# Editing a minibinder against a putative zinc protease domain

The target is the putative ATP-dependent zinc protease domain-containing protein from Candidatus Woesearchaeota archaeon.

Target sequence: MEKRAVYKGKSVVGLVEDVTVFGKNKGKKLRARIDTGATKSSIDKDLVKELGIGPVIGKRWVKSAHGTTLRPVVKIKIKLSKRKMNYKFTIADRKHMRYKILIGQNILQKHFLIDPSK

Starting binder: MDIIELLAEILGVSPETARRFYREYRRRAGGLSEEEFYEIFDDARKNPDFRDIIRDHYRSIERSQ

All structures and effects described here come from computation, and none has been measured experimentally.

## E to W at position 39

With tryptophan at this helix 3 position, predicted affinity falls sharply. The binder's E39 forms a salt bridge with target K59, which a bulky, neutral ring cannot replace. The new design has no reliable placement on the target, so the starting design remains the running best.

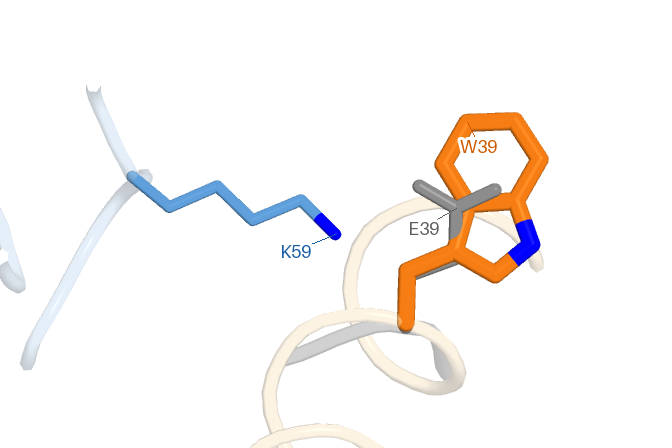
E to W at position 39 beside target K59, with the old side chain gray, the new one orange and the target blue. Here and below, any dashes link polar atoms that lie close in one sampled model; some don't hold up in repeat predictions, and the text doesn't count them.

## A to L at position 29

Leucine here is computed to be highly unfavorable and is dropped. In helix 2, the binder's A29 only grazes target P55 and I57. A larger side chain may not fit, though there is no dependable model of the new complex to confirm it.

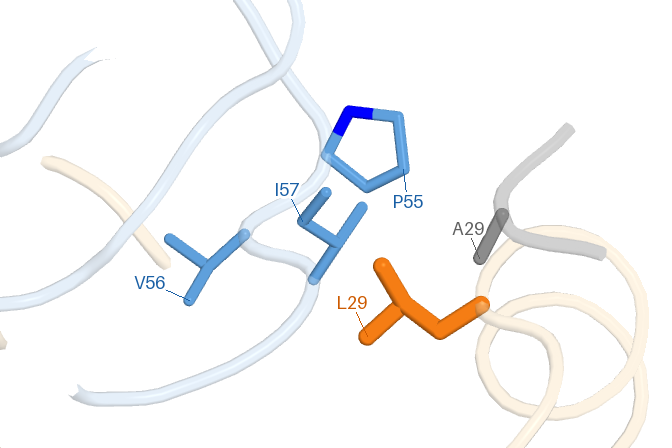
A to L at position 29, with target P55, V56 and I57.

## F to N at position 50

Predicted binding is much weaker with asparagine. The binder's F50, in helix 4, nestles among target V56, K59, L70, R71 and P72. A small polar amide probably cannot cover this patch of hydrophobic side chains and long carbon stems. No convincing complex forms in the prediction, and F50 stays.

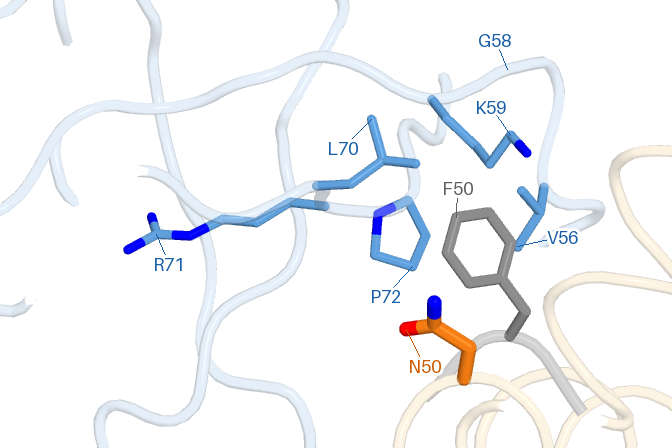
F to N at position 50, with target V56, K59, L70, R71 and P72.

## Y to S at position 25

Serine has a large negative predicted effect. The binder's Y25, in helix 2, lies against target P55 and hydrogen-bonds to the backbone of target V56. Serine keeps a hydroxyl but is probably too short for either job. The binding arrangement becomes uncertain, and Y25 is retained.

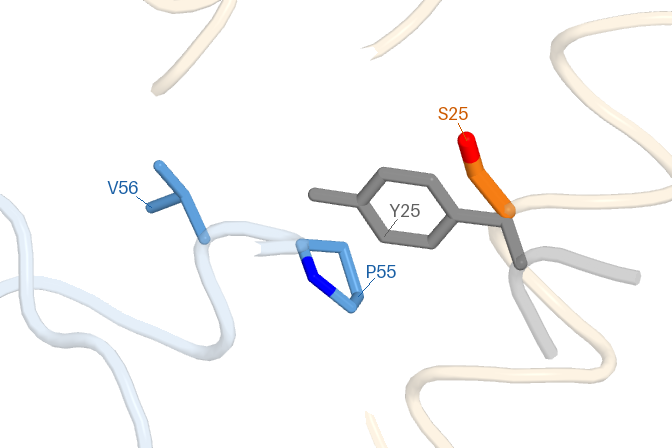
Y to S at position 25, with target P55 and V56.

## N to D at position 47

Predicted affinity decreases steeply with aspartate in this loop, so the edit is discarded. Both side chains only brush target L70, but the binder's D49 loses contact with target P72. A second negative charge so near D49 may disturb the loop, although the contacts hardly explain so large a drop.

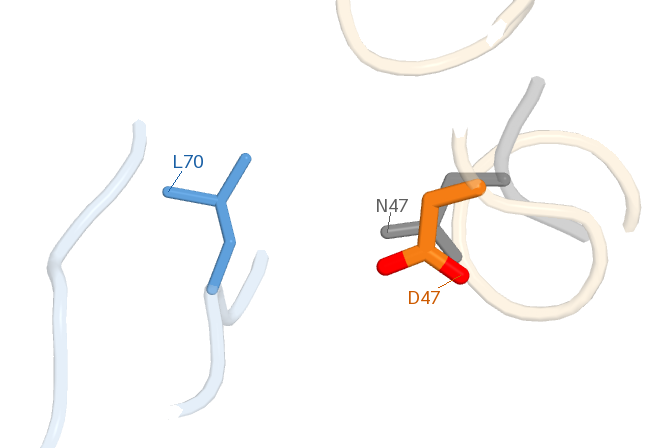
N to D at position 47, with target L70.

## A to L at position 29, E to D at 39, F to G at 50, S to E at 60

Together these edits make predicted binding far weaker, and none is kept. The binder docks differently: its L29 meets target W61, and its D39 hydrogen-bonds to the backbone of target K59 in place of the salt bridge. Binder G50 and E60 make no lasting contact. Losing the phenylalanine ring is a plausible cause, but it is not isolated here.

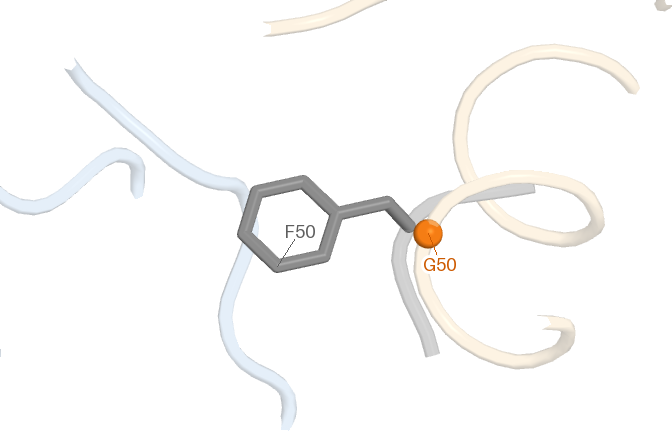
F to G at position 50, with the old binder laid onto the new pose and no target residue near enough to draw.

## R to V at position 28, A to N at 29, F to L at 50, S to G at 64

This set is computed to be strongly unfavorable and is rejected. Replacing the binder's R28 removes a positive charge near target K24, but also a side chain that rests on target P55. Binder positions 29 and 50, both already sensitive, change too. Without a trustworthy complex, the causes remain unclear.

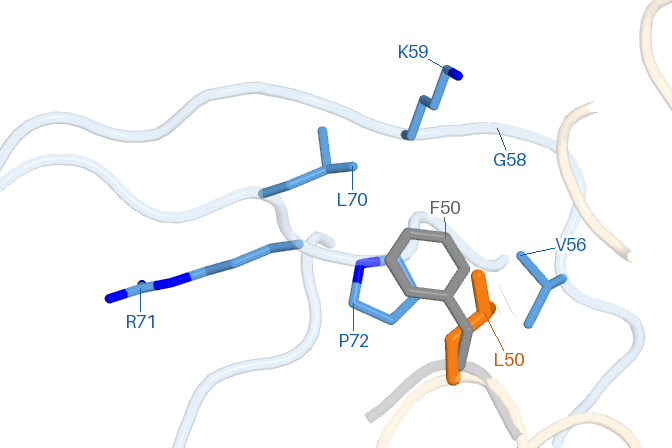
F to L at position 50, laid onto the earlier design's pose, with target V56, K59, L70 and P72.

## S to Q at position 64

Predicted affinity is essentially unchanged with glutamine. Near the end of helix 4, the binder's S64 scarcely reaches target K24, while the longer Q64 settles against it. The added contact brings no clear benefit, so the starting design remains the running best.

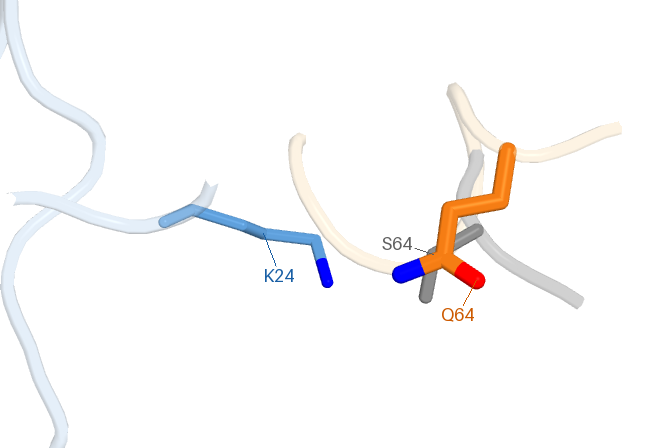
S to Q at position 64, with target K24.

## R to K at position 28, L to A at 32, E to M at 39, F to W at 50

Predicted affinity falls heavily, and the set is dropped. The edits keep the charge near target K24, shorten the binder loop residue touching target I57, remove the charge paired with target K59 and enlarge the ring at binder position 50. Several could contribute, and the design cannot be placed reliably.

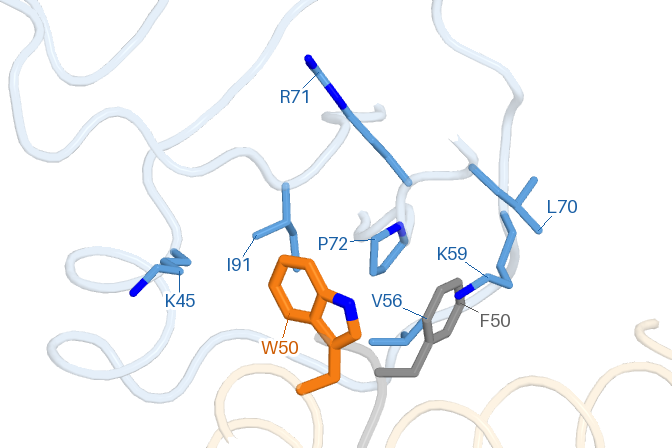
F to W at position 50, with target K45, V56, K59, L70, P72 and I91.

## Y to R at position 38

Predicted affinity rises with arginine, making this design the running best. Neither side chain at this helix 3 position touches the target consistently, but the binder's Y25 and I54 both gain packing against target V56. The benefit may be indirect, perhaps through a small adjustment of the helices.

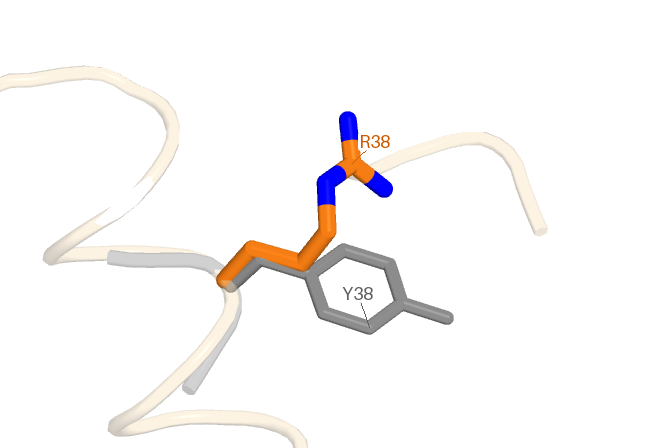
Y to R at position 38, with no target residue near enough to draw.

## L to V at position 32, I to V at 40, I to Y at 53, H to F at 57

The predicted effect is strongly negative, so the running best stands. The edited positions keep most of their partners: binder V40 trades target I57 for G58, and binder Y53 adds target K45. Elsewhere, the binder's D49, I54 and D56 lose their respective contacts with target P72, V56 and K49. The bulkier Y53 may prop helix 4 away, though it is not tested alone.

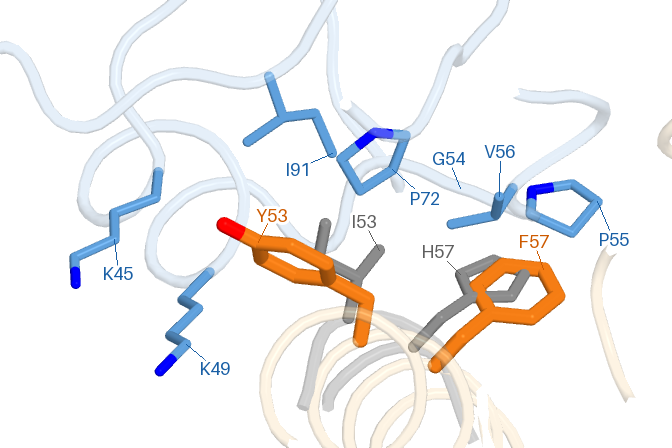
I to Y at position 53 and H to F at 57, with target K45, G54, P55, V56, P72 and I91.

## R to M at position 28, D to Y at 43, F to L at 50, H to T at 57

Predicted binding is much weaker, and these edits are left behind. Binder Y43 gives up the salt bridge to target K59 for packing and a backbone hydrogen bond with target L70, while binder D49 gains a salt bridge to target K45. However, binder L50 reaches only target V56 and P72, and binder T57 just skims target P55. The new polar contacts apparently cannot offset the lost packing.

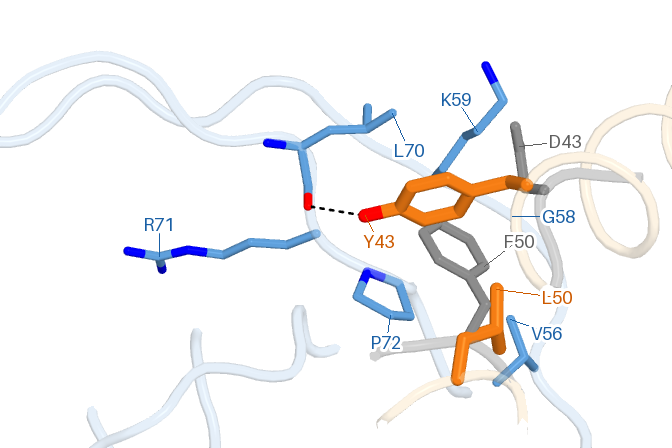
F to L at position 50 and D to Y at 43, with target V56, K59, L70 and P72.

## A to E at position 29

Glutamate is computed to be very unfavorable and is not kept. The binder shifts: its Y25 loses packing with target V56, its I40 slides from target V56 and I57 to G58, and its D43 presses against target K59 and L70. Since both leucine and glutamate do poorly here, limited room is a likelier explanation than charge alone.

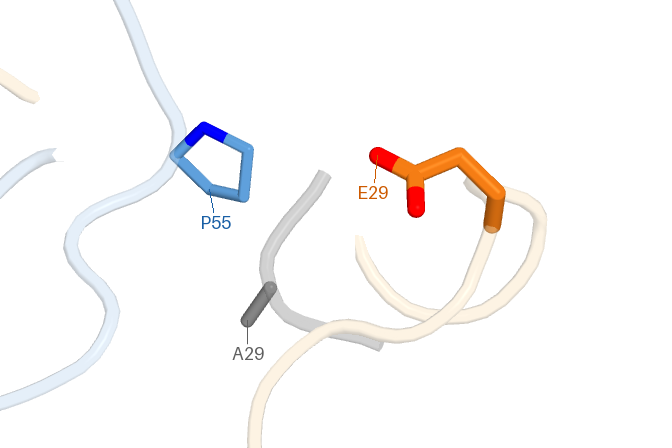
A to E at position 29 near target P55, with the old binder laid onto the new pose.

## Y to L at position 25

Predicted affinity decreases greatly with leucine, so tyrosine stays. In the running best, Y25 contacts target P55 and V56 and hydrogen-bonds to the latter's backbone. Leucine, like serine, leaves the complex ill-defined, suggesting that the position needs the ring and hydroxyl together.

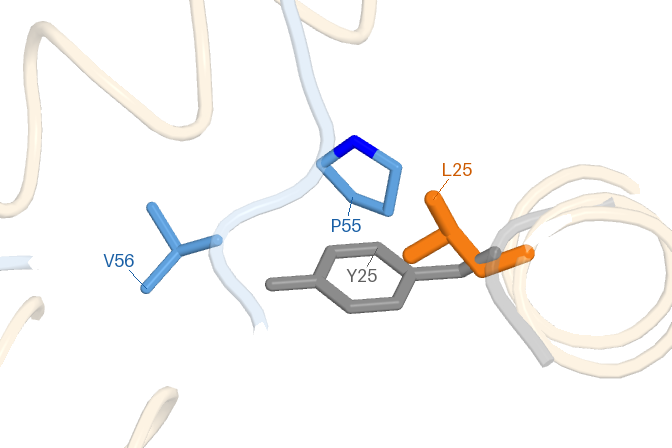
Y to L at position 25, laid onto the earlier design's pose, with target P55 and V56.

## D to W at position 56

The predicted effect of tryptophan is positive, and it joins R38 in the running best. Both old and new side chains lean from helix 4 onto target K49, but an indole ring may suit lysine's long carbon chain better. The binder's I53 also exchanges contact with target P72 for V48.

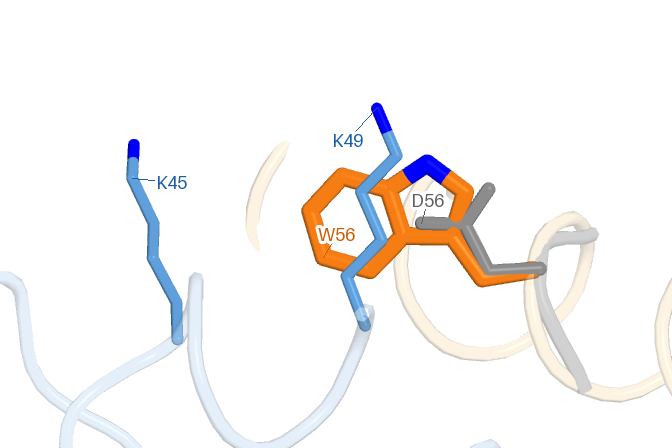
D to W at position 56, with target K45 and K49.

## F to N at position 50

On the updated running best, asparagine again makes predicted binding far weaker and is discarded. The ring spanning target V56, K59, L70, R71 and P72 is gone, and no credible complex emerges. The binder's R38 and W56 evidently do not compensate.

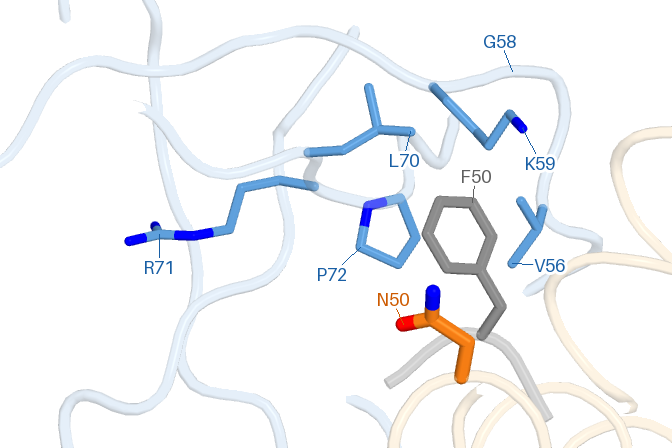
F to N at position 50, with target V56, K59, L70, R71 and P72.

## Y to V at position 25, R to E at 28, L to Y at 32, I to E at 61

Predicted affinity falls steeply, leaving the running best unchanged. The new glutamates could in principle attract target K24, but the design also loses the hydrogen bond from binder Y25 to target V56 and enlarges the residue beside target I57. Its placement is too uncertain to interpret, though the result fits the earlier losses of Y25.

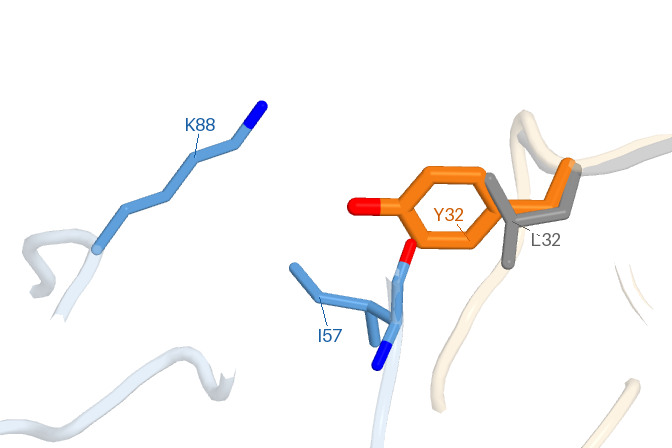
L to Y at position 32, laid onto the earlier design's pose, with target I57 and K88.

## D to L at position 43, A to G at 44, H to Y at 57, I to V at 61

Predicted affinity increases, and all four edits enter the running best. Binder L43 replaces a salt bridge to target K59 with packing against K59 and L70, while binder D52 gains a salt bridge to target K49. Binder Y57 keeps a ring over target G54 and P55. The binder's G44 makes no regular contact, and its V61 only grazes target K24. Broader hydrophobic coverage may explain the gain, but no single edit can be credited.

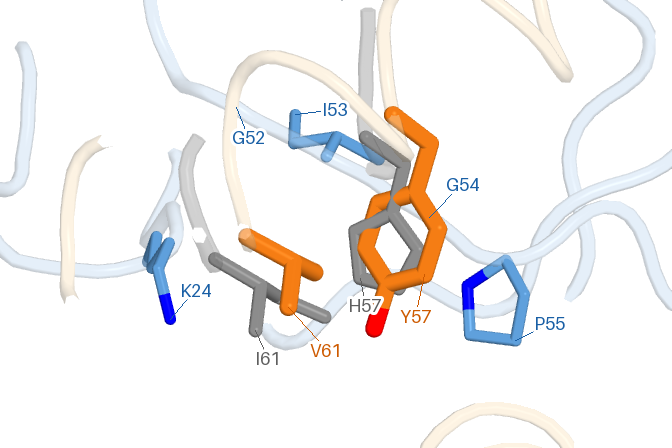
H to Y at position 57 and I to V at 61, with target K24, G54 and P55.

## Y to W at position 25, E to W at 39, F to V at 50, W to E at 56

This combination is computed to be highly unfavorable and is dropped. It replaces the binder's Y25, E39 and F50, each sensitive when edited alone. It also removes W56, which in the running best both rests on target K49 and hydrogen-bonds to its backbone. Several anchors probably fail together, and no reliable complex is predicted.

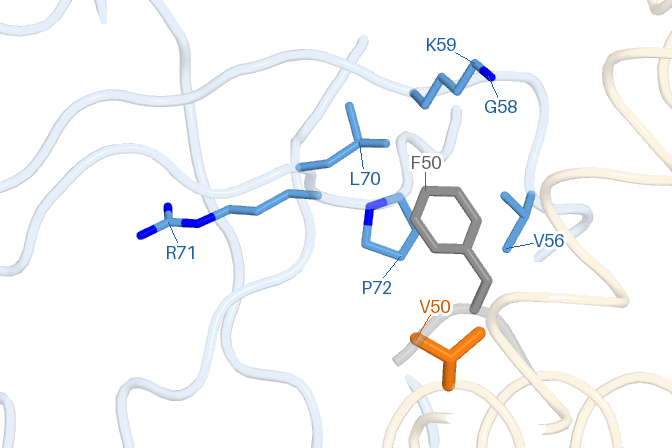
F to V at position 50, with target V56, K59, L70, R71 and P72.

## The final design

The best design carries Y to R at position 38, D to L at 43, A to G at 44, D to W at 56, H to Y at 57 and I to V at 61. Its predicted binding is far stronger than the starting design's, and its interface is modelled with confidence.

Final binder: MDIIELLAEILGVSPETARRFYREYRRRAGGLSEEEFREIFDLGRKNPDFRDIIRWYYRSVERSQ

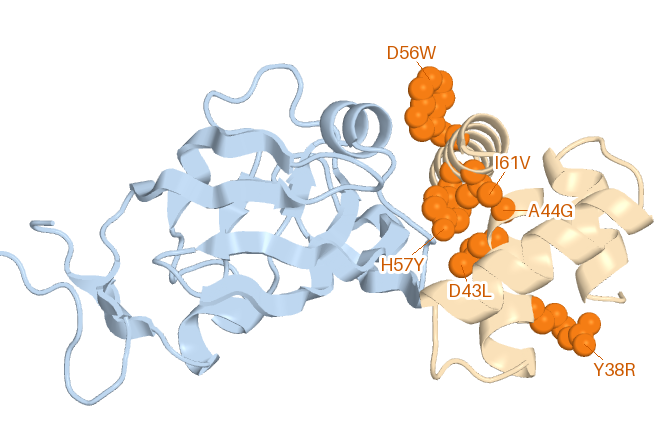
The final complex, with the target pale blue, the binder pale orange and side chains that differ from the start as orange spheres.

## What this target wants from a binder

The predictions favor hydrophobic coverage of the target's G54 to K59 stretch and neighboring L70 to P72. On the binder, the clearest anchors are phenylalanine at 50 to span both segments, tyrosine at 25 to reach the backbone of target V56, and glutamate at 39 to pair with target K59.

Around them, the binder's aliphatic L32, I40, L43 and I53 and aromatic Y57 extend the packing, though none is tested alone. Target K49 is met by binder W56, which raises predicted affinity by itself, and by a salt bridge from binder D52. Arginine at 38 is also favored, apparently indirectly.

The predictions argue against replacing the anchors, enlarging the binder's A29 or putting aspartate at its position 47. New contacts tend to pay off only when the central packing survives.